# Designing an antibody Fv against sugar fermentation stimulation protein B

The target is sugar fermentation stimulation protein B from Alphaproteobacteria: MHCEDIKSELRKRYGSLASFSERVDLPRGLVSDTLRGRRSSRAEAAIAAALNLPIHKVFPKHYGFNDSSLKADNSPLQRRSHRLTAEAR

The starting heavy chain (HC) and light chain (LC), each numbered sequentially, are: VH: QVQLVQSGAEVKKPGASVKVSCKASGYTISKSGINWMRQAPGQGLEWMGWILALFGVKTYADKFQGRVTFTLDTSISTAYMELSRLRSDDTAVYYCARDSLELPVDVIDKWGQGTLVTVSS VL: DVVMTQSPLSLPVTLGQPASISCRSSQSLVDDLGDILLHWYLQKPGQSPQLLIYLASNRFWGVPDRFSGSGSGTDFTLKISRVEAEDVGVYYCMQALNNPYTFGQGTKLEIK

Computed backbone of the complex, before any changes:
Amino acid sequence: MHCEDIKSELRKRYGSLASFSERVDLPRGLVSDTLRGRRSSRAEAAIAAALNLPIHKVFPKHYGFNDSSLKADNSPLQRRSHRLTAEAR
Amino acid sequence: QVQLVQSGAEVKKPGASVKVSCKASGYTISKSGINWMRQAPGQGLEWMGWILALFGVKTYADKFQGRVTFTLDTSISTAYMELSRLRSDDTAVYYCARDSLELPVDVIDKWGQGTLVTVSS
Amino acid sequence: DVVMTQSPLSLPVTLGQPASISCRSSQSLVDDLGDILLHWYLQKPGQSPQLLIYLASNRFWGVPDRFSGSGSGTDFTLKISRVEAEDVGVYYCMQALNNPYTFGQGTKLEIK
């Protein structure tokens, strides 16, 4: 998945990368660096869970189909993540 | 202080299953990846896979796919590794180990004490 | 899978002398931000492994400064400037760039 598409979706769902980072208890620098190609399994997993996508579709360079056989369907990233007041999807 | 305490040694027959527990203290177990490794007697280390329960992600090394299952019970801060259809060459010390929450990259920084699993007829 | 090759596999060293361990990977261990996903572990006799060096060159907390790591791309070195009795054990390099994570075969360091 392209880095700018990921950033756009995270901003739409959470308002900002900083708000996303706070919700998933990750340093903001780690999320931004991961989107630039820093290897971080916990940030990669958090991002994939937030997008509700298999991790191998979001980060195909490091994860194969076997690595993503479980989706983050029980993620603590719940529906309360209204990024904007009126435009929740 | 971070600690990982594993269950005691097990003796199993070929074809059986074993479930090794790994109890974490000093941090929230679901927030970091838990890696599982094994070491056959007199041999090197082999990575079996990884679980990060906070986001519902598991990975298994291809060699173990279909025989190994990782689970985690957050209410008792305990991770589990279950290996089925045991063979004599599964005799090894099994380790759980956590990824650091403090370093900028996922680095294993704490290991359990190990659990000897012996598979013999 | 990334193959990790250590040399030597057995390293007898005179107390107080330097030691050097080589680790080679079958492919580059550098991520897109330039981090080198290569780590070094020591397994002392009868113990579980402990982290020594992470990201090729960073000493983990509590590791003596006589330990140093270097290298880039596919070739890595762990050095001990003056071997002490407590340094006995098996040293492993490990790559964490791509799944499955893989270890070298181990280098057994012993005092001769």

All structures and binding effects here are computed predictions, not laboratory measurements.

## CDR-L3 and CDR-H2

Problem 1. Could changing LC asparagine 99 to tyrosine cost the binder some of its grip?

Solution. No, the predicted grip tightens, and the change enters the working design. LC Asn99 only grazes target Arg39, His62, Tyr63 and Asp67. The tyrosine rests against target Tyr63 and hydrogen-bonds to target Ser41, which loses its bond to LC Tyr101. The longer aromatic side chain probably fills space that asparagine cannot.

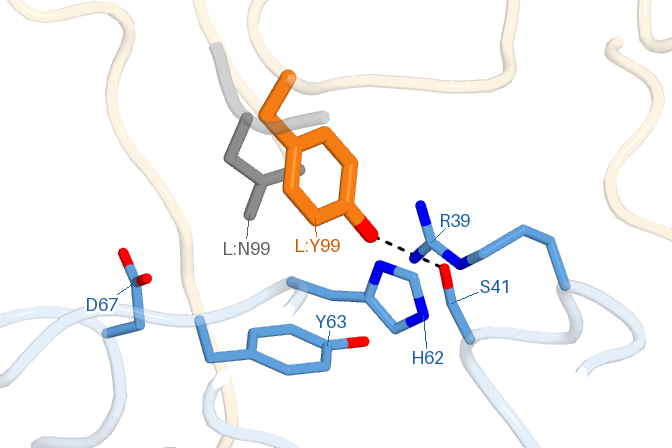
LC asparagine 99 (gray) to tyrosine (orange), with target Ser41, His62 and Tyr63 in blue. Dashes in these pictures mark polar contacts in a single prediction; the text follows the consensus of the predictions, so the two can differ.

Problem 2. What does changing HC valine 57 to lysine do to binding?

Solution. It severely impairs predicted binding, so valine stays. HC Val57 sits against target Ala45 and Ile55, whereas the lysine variant cannot be placed reliably on the target. A long, charged side chain is likely a poor match for this nonpolar patch.

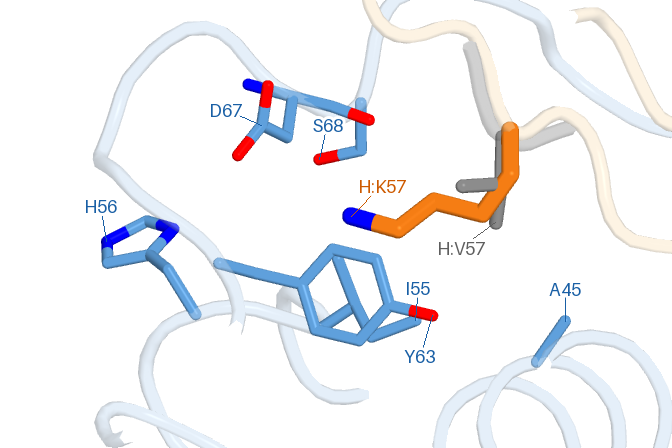
HC valine 57 to lysine, overlaid on the earlier design's pose, with target Ala45 and Ile55.

## CDR-L1 beside target Gly37

Problem 3. Would you assess whether changing LC aspartate 32 to threonine makes a better or a worse binder?

Solution. A worse binder, by prediction, so aspartate stays. LC Asp32 lies against target Gly37 and forms a salt bridge with target Lys61. Threonine instead hydrogen-bonds to the backbone of target Arg36, and LC Asp31 loses its bond to the backbone of target Arg39. The new bond apparently cannot repay these losses.

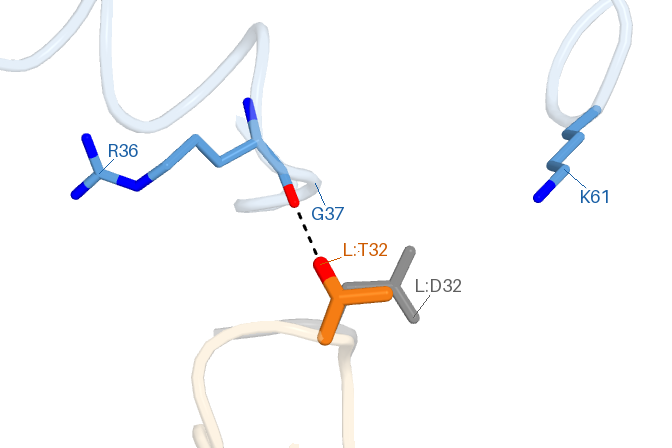
LC aspartate 32 to threonine, with target Arg36, Gly37 and Lys61.

Problem 4. Can the variant changing LC aspartate 32 to asparagine out-bind the working design?

Solution. No, it is predicted to fall short and is set aside. Like threonine, asparagine trades the salt bridge to target Lys61 for a bond to the backbone of target Arg36, and LC Asp31 again loses its hydrogen bond. Asparagine has nearly the shape of aspartate, so the two steps together suggest that the negative charge matters.

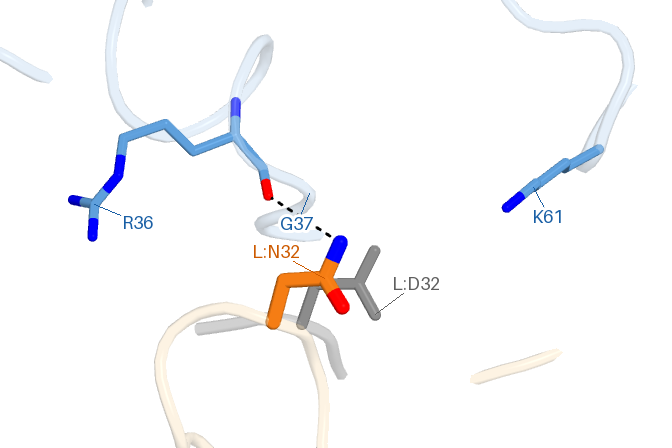
LC aspartate 32 to asparagine, with target Arg36, Gly37 and Lys61.

## Along CDR-H2 and across to CDR-L1

Problem 5. True or false: after changing HC lysine 58 to isoleucine, the binder no longer binds as well as the working design.

Solution. False; it is predicted to bind better, and the change is kept. HC Lys58 only skims target Asn66, Asp67, Ser68 and Leu70. Isoleucine settles against target Leu70, while HC Phe55 gains contact with target Leu77. A branched hydrocarbon plausibly suits a neighbouring leucine better than a flexible, charged chain does.

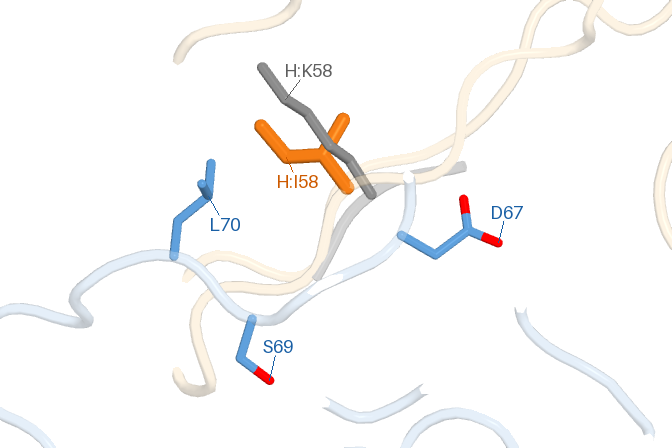
HC lysine 58 to isoleucine, with target Asp67, Ser69 and Leu70.

Problem 6. Could changing HC phenylalanine 55 to aspartate cost the binder some of its grip?

Solution. Yes, the predicted grip loosens sharply, so phenylalanine stays. Its ring nestles among target Val24, Ala45, Ala46, Ala49, Pro76 and Leu77. With aspartate, no dependable binding arrangement emerges. A small carboxylate would cover little of this hydrophobic surface and would probably be costly to pull out of water.

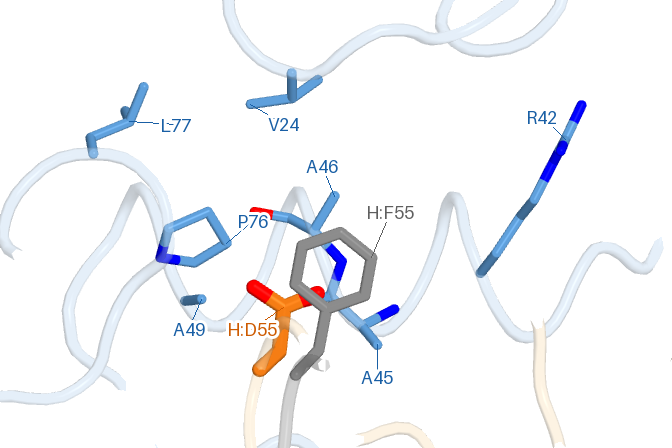
HC phenylalanine 55 to aspartate, with target Val24, Ala45, Ala46, Ala49, Pro76 and Leu77.

Problem 7. What does changing LC leucine 33 to isoleucine do to binding?

Solution. It leaves predicted binding about unchanged, and leucine remains. Both side chains lean on target Asp33, Arg36 and Arg38. They share size and nonpolar character, and this site seems indifferent to where they branch.

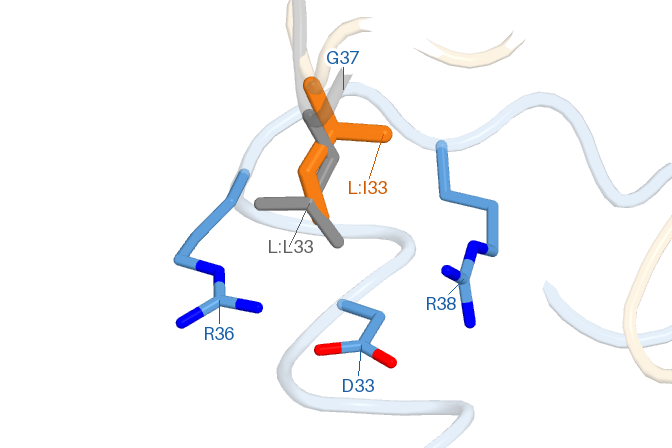
LC leucine 33 to isoleucine, with target Asp33, Arg36 and Arg38.

Problem 8. Would you judge whether changing HC leucine 52 to tyrosine makes a better or a worse binder?

Solution. A worse binder is predicted, so leucine stays. HC Leu52 lies against target Arg42. Tyrosine keeps that contact and also reaches target Ala45, while the HC Leu103 backbone gains a hydrogen bond to target Arg42. These contacts do not explain the decline, a reminder that touching more of the target need not help.

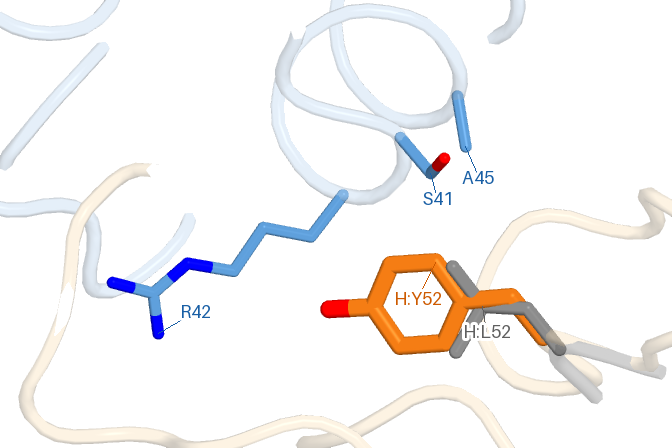
HC leucine 52 to tyrosine, with target Ser41, Arg42 and Ala45.

## CDR-L3 beside target Arg39

Problem 9. Can the variant changing LC asparagine 98 to glutamine out-bind the working design?

Solution. No, the prediction is roughly a tie, and asparagine remains. Either amide merely brushes target Arg39, so the extra length finds no new partner. LC Leu97 stops resting against that arginine, without an evident net cost.

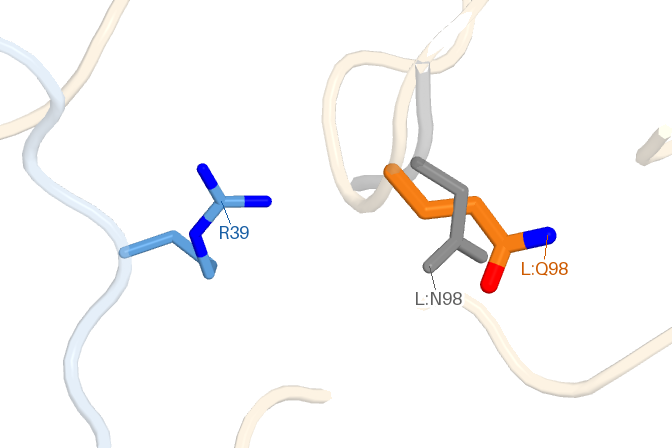
LC asparagine 98 to glutamine, with target Arg39.

Problem 10. True or false: after changing LC leucine 97 to glutamine, the binder no longer binds as well as the working design.

Solution. True, it is predicted to bind less well, so leucine stays. The backbone at LC position 97 still hydrogen-bonds to target Arg39, but glutamine lacks leucine's close fit against that residue. Nearby bonds also rearrange, with HC Asp106 leaving target Ser41 for Ser40 and Arg42. Since step 9 loses the same close fit without harm, the added polarity or this rearrangement may be responsible.

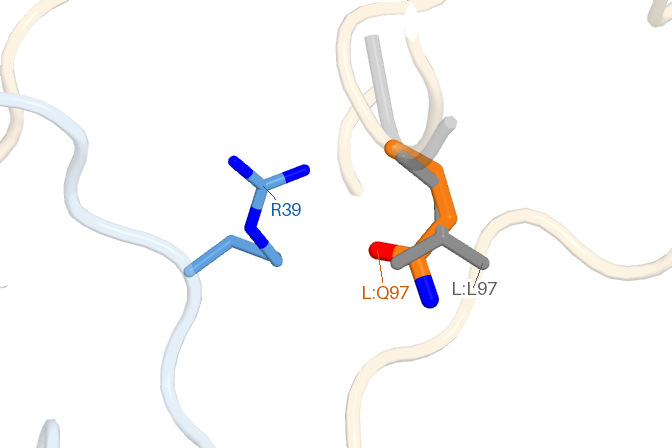
LC leucine 97 to glutamine, with target Arg39.

## CDR-H2 beside target Pro76

Problem 11. Could changing HC leucine 54 to valine cost the binder some of its grip?

Solution. No, the predicted grip stays much as before, and leucine remains. Both residues rest on target Pro76, and HC Asp106 gains a bond to the backbone of target Arg42. A smaller nonpolar side chain appears sufficient here.

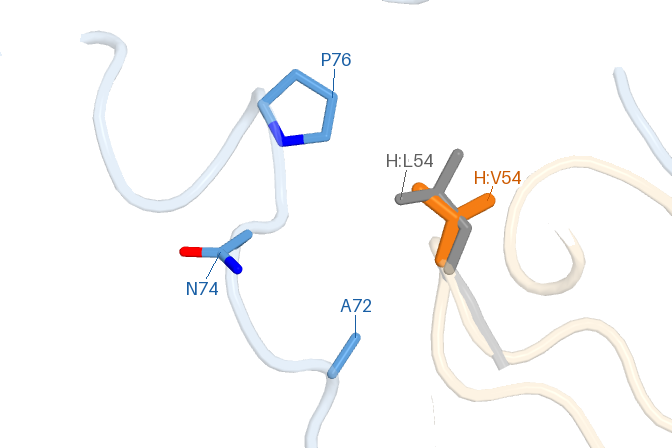
HC leucine 54 to valine, with target Ala72, Asn74 and Pro76.

Problem 12. What does changing HC phenylalanine 55 to histidine do to binding?

Solution. It greatly impairs predicted binding, so phenylalanine stays. Histidine still meets target Ala45, Ala46 and Ala49 but loses target Val24, Pro76 and Leu77. The binder shifts, and HC Ile58 parts from target Leu70. Taken with step 6, this suggests that the patch needs a large hydrophobic group, which a smaller, polar ring cannot supply.

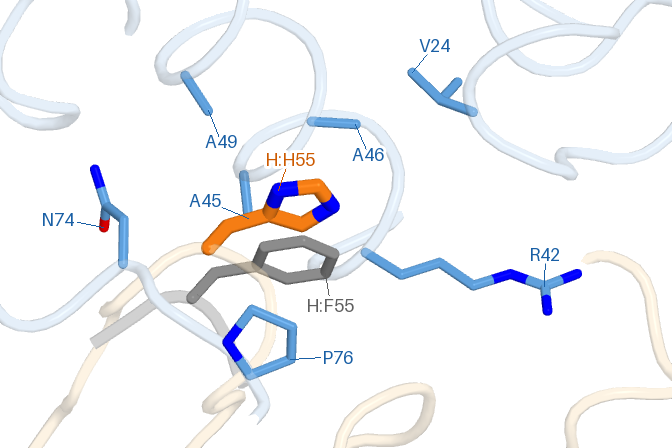
HC phenylalanine 55 to histidine, with target Val24, Ala45, Ala46, Ala49 and Pro76.

## CDR-L3 and CDR-H3

Problem 13. Would you assess whether changing LC alanine 96 to glutamate makes a better or a worse binder?

Solution. A much worse binder, by prediction, so alanine stays. Both residues have only glancing contact with target Arg39, and glutamate forms no salt bridge with it. Elsewhere, HC Thr59 leaves target Asp67, and hydrogen bonds reshuffle around target Ser40, Ser41 and Arg42. The direct contacts explain little; the added bulk and charge may disturb the neighbouring loops.

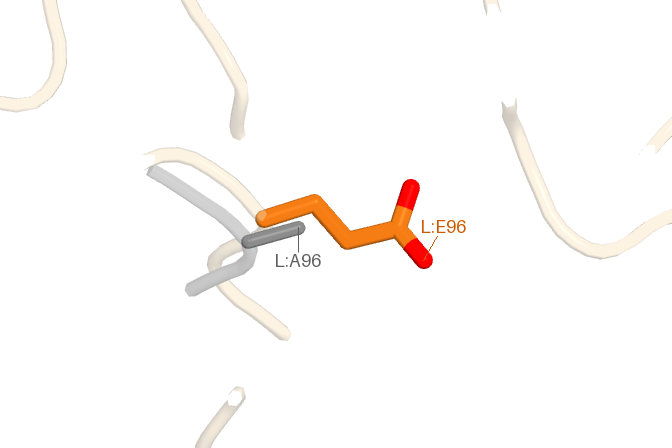
LC alanine 96 to glutamate, with no target residue near enough to be drawn.

Problem 14. Can the variant changing HC valine 105 to aspartate out-bind the working design?

Solution. Yes, it is predicted to, and the change is kept. HC Val105 leans on target Arg38. Aspartate instead fits against target Ser40 and Arg42, making a hydrogen bond with the first and a salt bridge with the second. The binder shifts, bringing HC Asp106 and LC Asp31 against target Arg39, while HC Phe55 gives up target Ala49 and Leu77. A well-placed acid beside this arginine-rich stretch probably outweighs the losses.

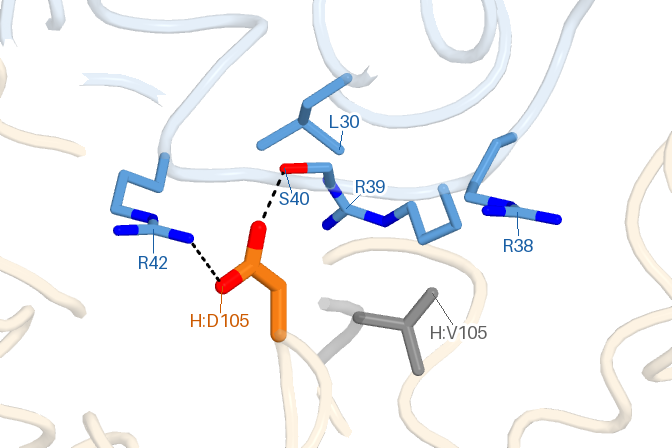
HC valine 105 to aspartate, with target Arg38, Arg39, Ser40 and Arg42.

Problem 15. True or false: after changing LC tyrosine 101 to aspartate, the binder no longer binds as well as the working design.

Solution. True, it is predicted to bind less well, so tyrosine stays. LC Tyr101 hardly reaches target Arg39, and aspartate finds no lasting partner on the target. The binder moves, and although HC Lys31 gains a salt bridge with target Asp25, HC Asp105 loses its hydrogen bond to target Ser40 and its close fit against target Ser40 and Arg42. The tyrosine may help indirectly by supporting the adjacent heavy-chain loop.

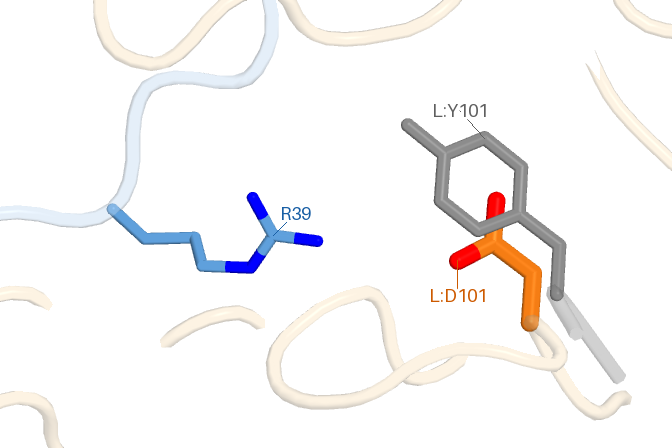
LC tyrosine 101 to aspartate, with target Arg39.

## The whole interface

The best design combines LC asparagine 99 to tyrosine, HC lysine 58 to isoleucine and HC valine 105 to aspartate. It is predicted to bind far better than the start, and its interface is modelled with confidence.

Its sequences are: VH: QVQLVQSGAEVKKPGASVKVSCKASGYTISKSGINWMRQAPGQGLEWMGWILALFGVITYADKFQGRVTFTLDTSISTAYMELSRLRSDDTAVYYCARDSLELPDDVIDKWGQGTLVTVSS VL: DVVMTQSPLSLPVTLGQPASISCRSSQSLVDDLGDILLHWYLQKPGQSPQLLIYLASNRFWGVPDRFSGSGSGTDFTLKISRVEAEDVGVYYCMQALNYPYTFGQGTKLEIK

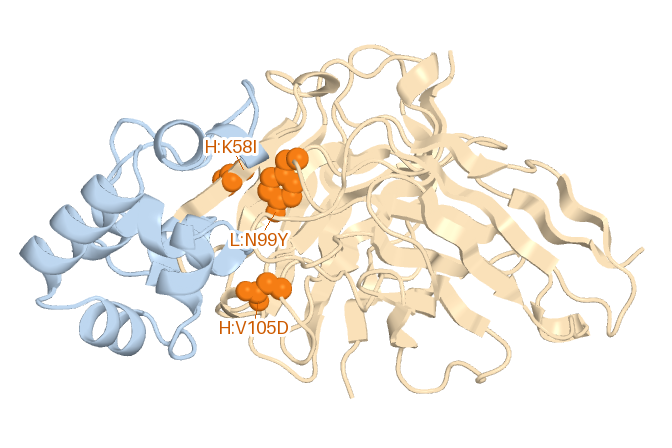
The final complex, with the target pale blue, the binder pale orange and the side chains that differ from the start as orange spheres.

The predictions favor acids that have a definite basic partner: HC Asp105 with target Arg42, and LC Asp32 with target Lys61. LC Asp31, LC Asp35 and HC Asp106 also engage the target from Arg38 to Ser41, though no step tests them.

They also favor hydrophobic side chains in CDR-H2, above all HC Phe55 against target Val24, Ala45 and Ala46, and HC Val57 against target Ala45 and Ile55. Isoleucine is preferred to lysine at HC position 58, although its contact with target Leu70 is not evident in the final model. LC Tyr99 supplies an aromatic partner for target Tyr63, and leucine suits HC position 52 and LC position 97. Conservative changes are tolerated at HC position 54 and LC positions 33 and 98.

The predictions argue against polar or charged residues at HC position 55, lysine at HC position 57, tyrosine at HC position 52, glutamine at LC position 97 and neutral replacements for LC Asp32. They also disfavor acids at LC positions 96 and 101: even on this basic surface, added negative charge appears to help only where it can reach a partner.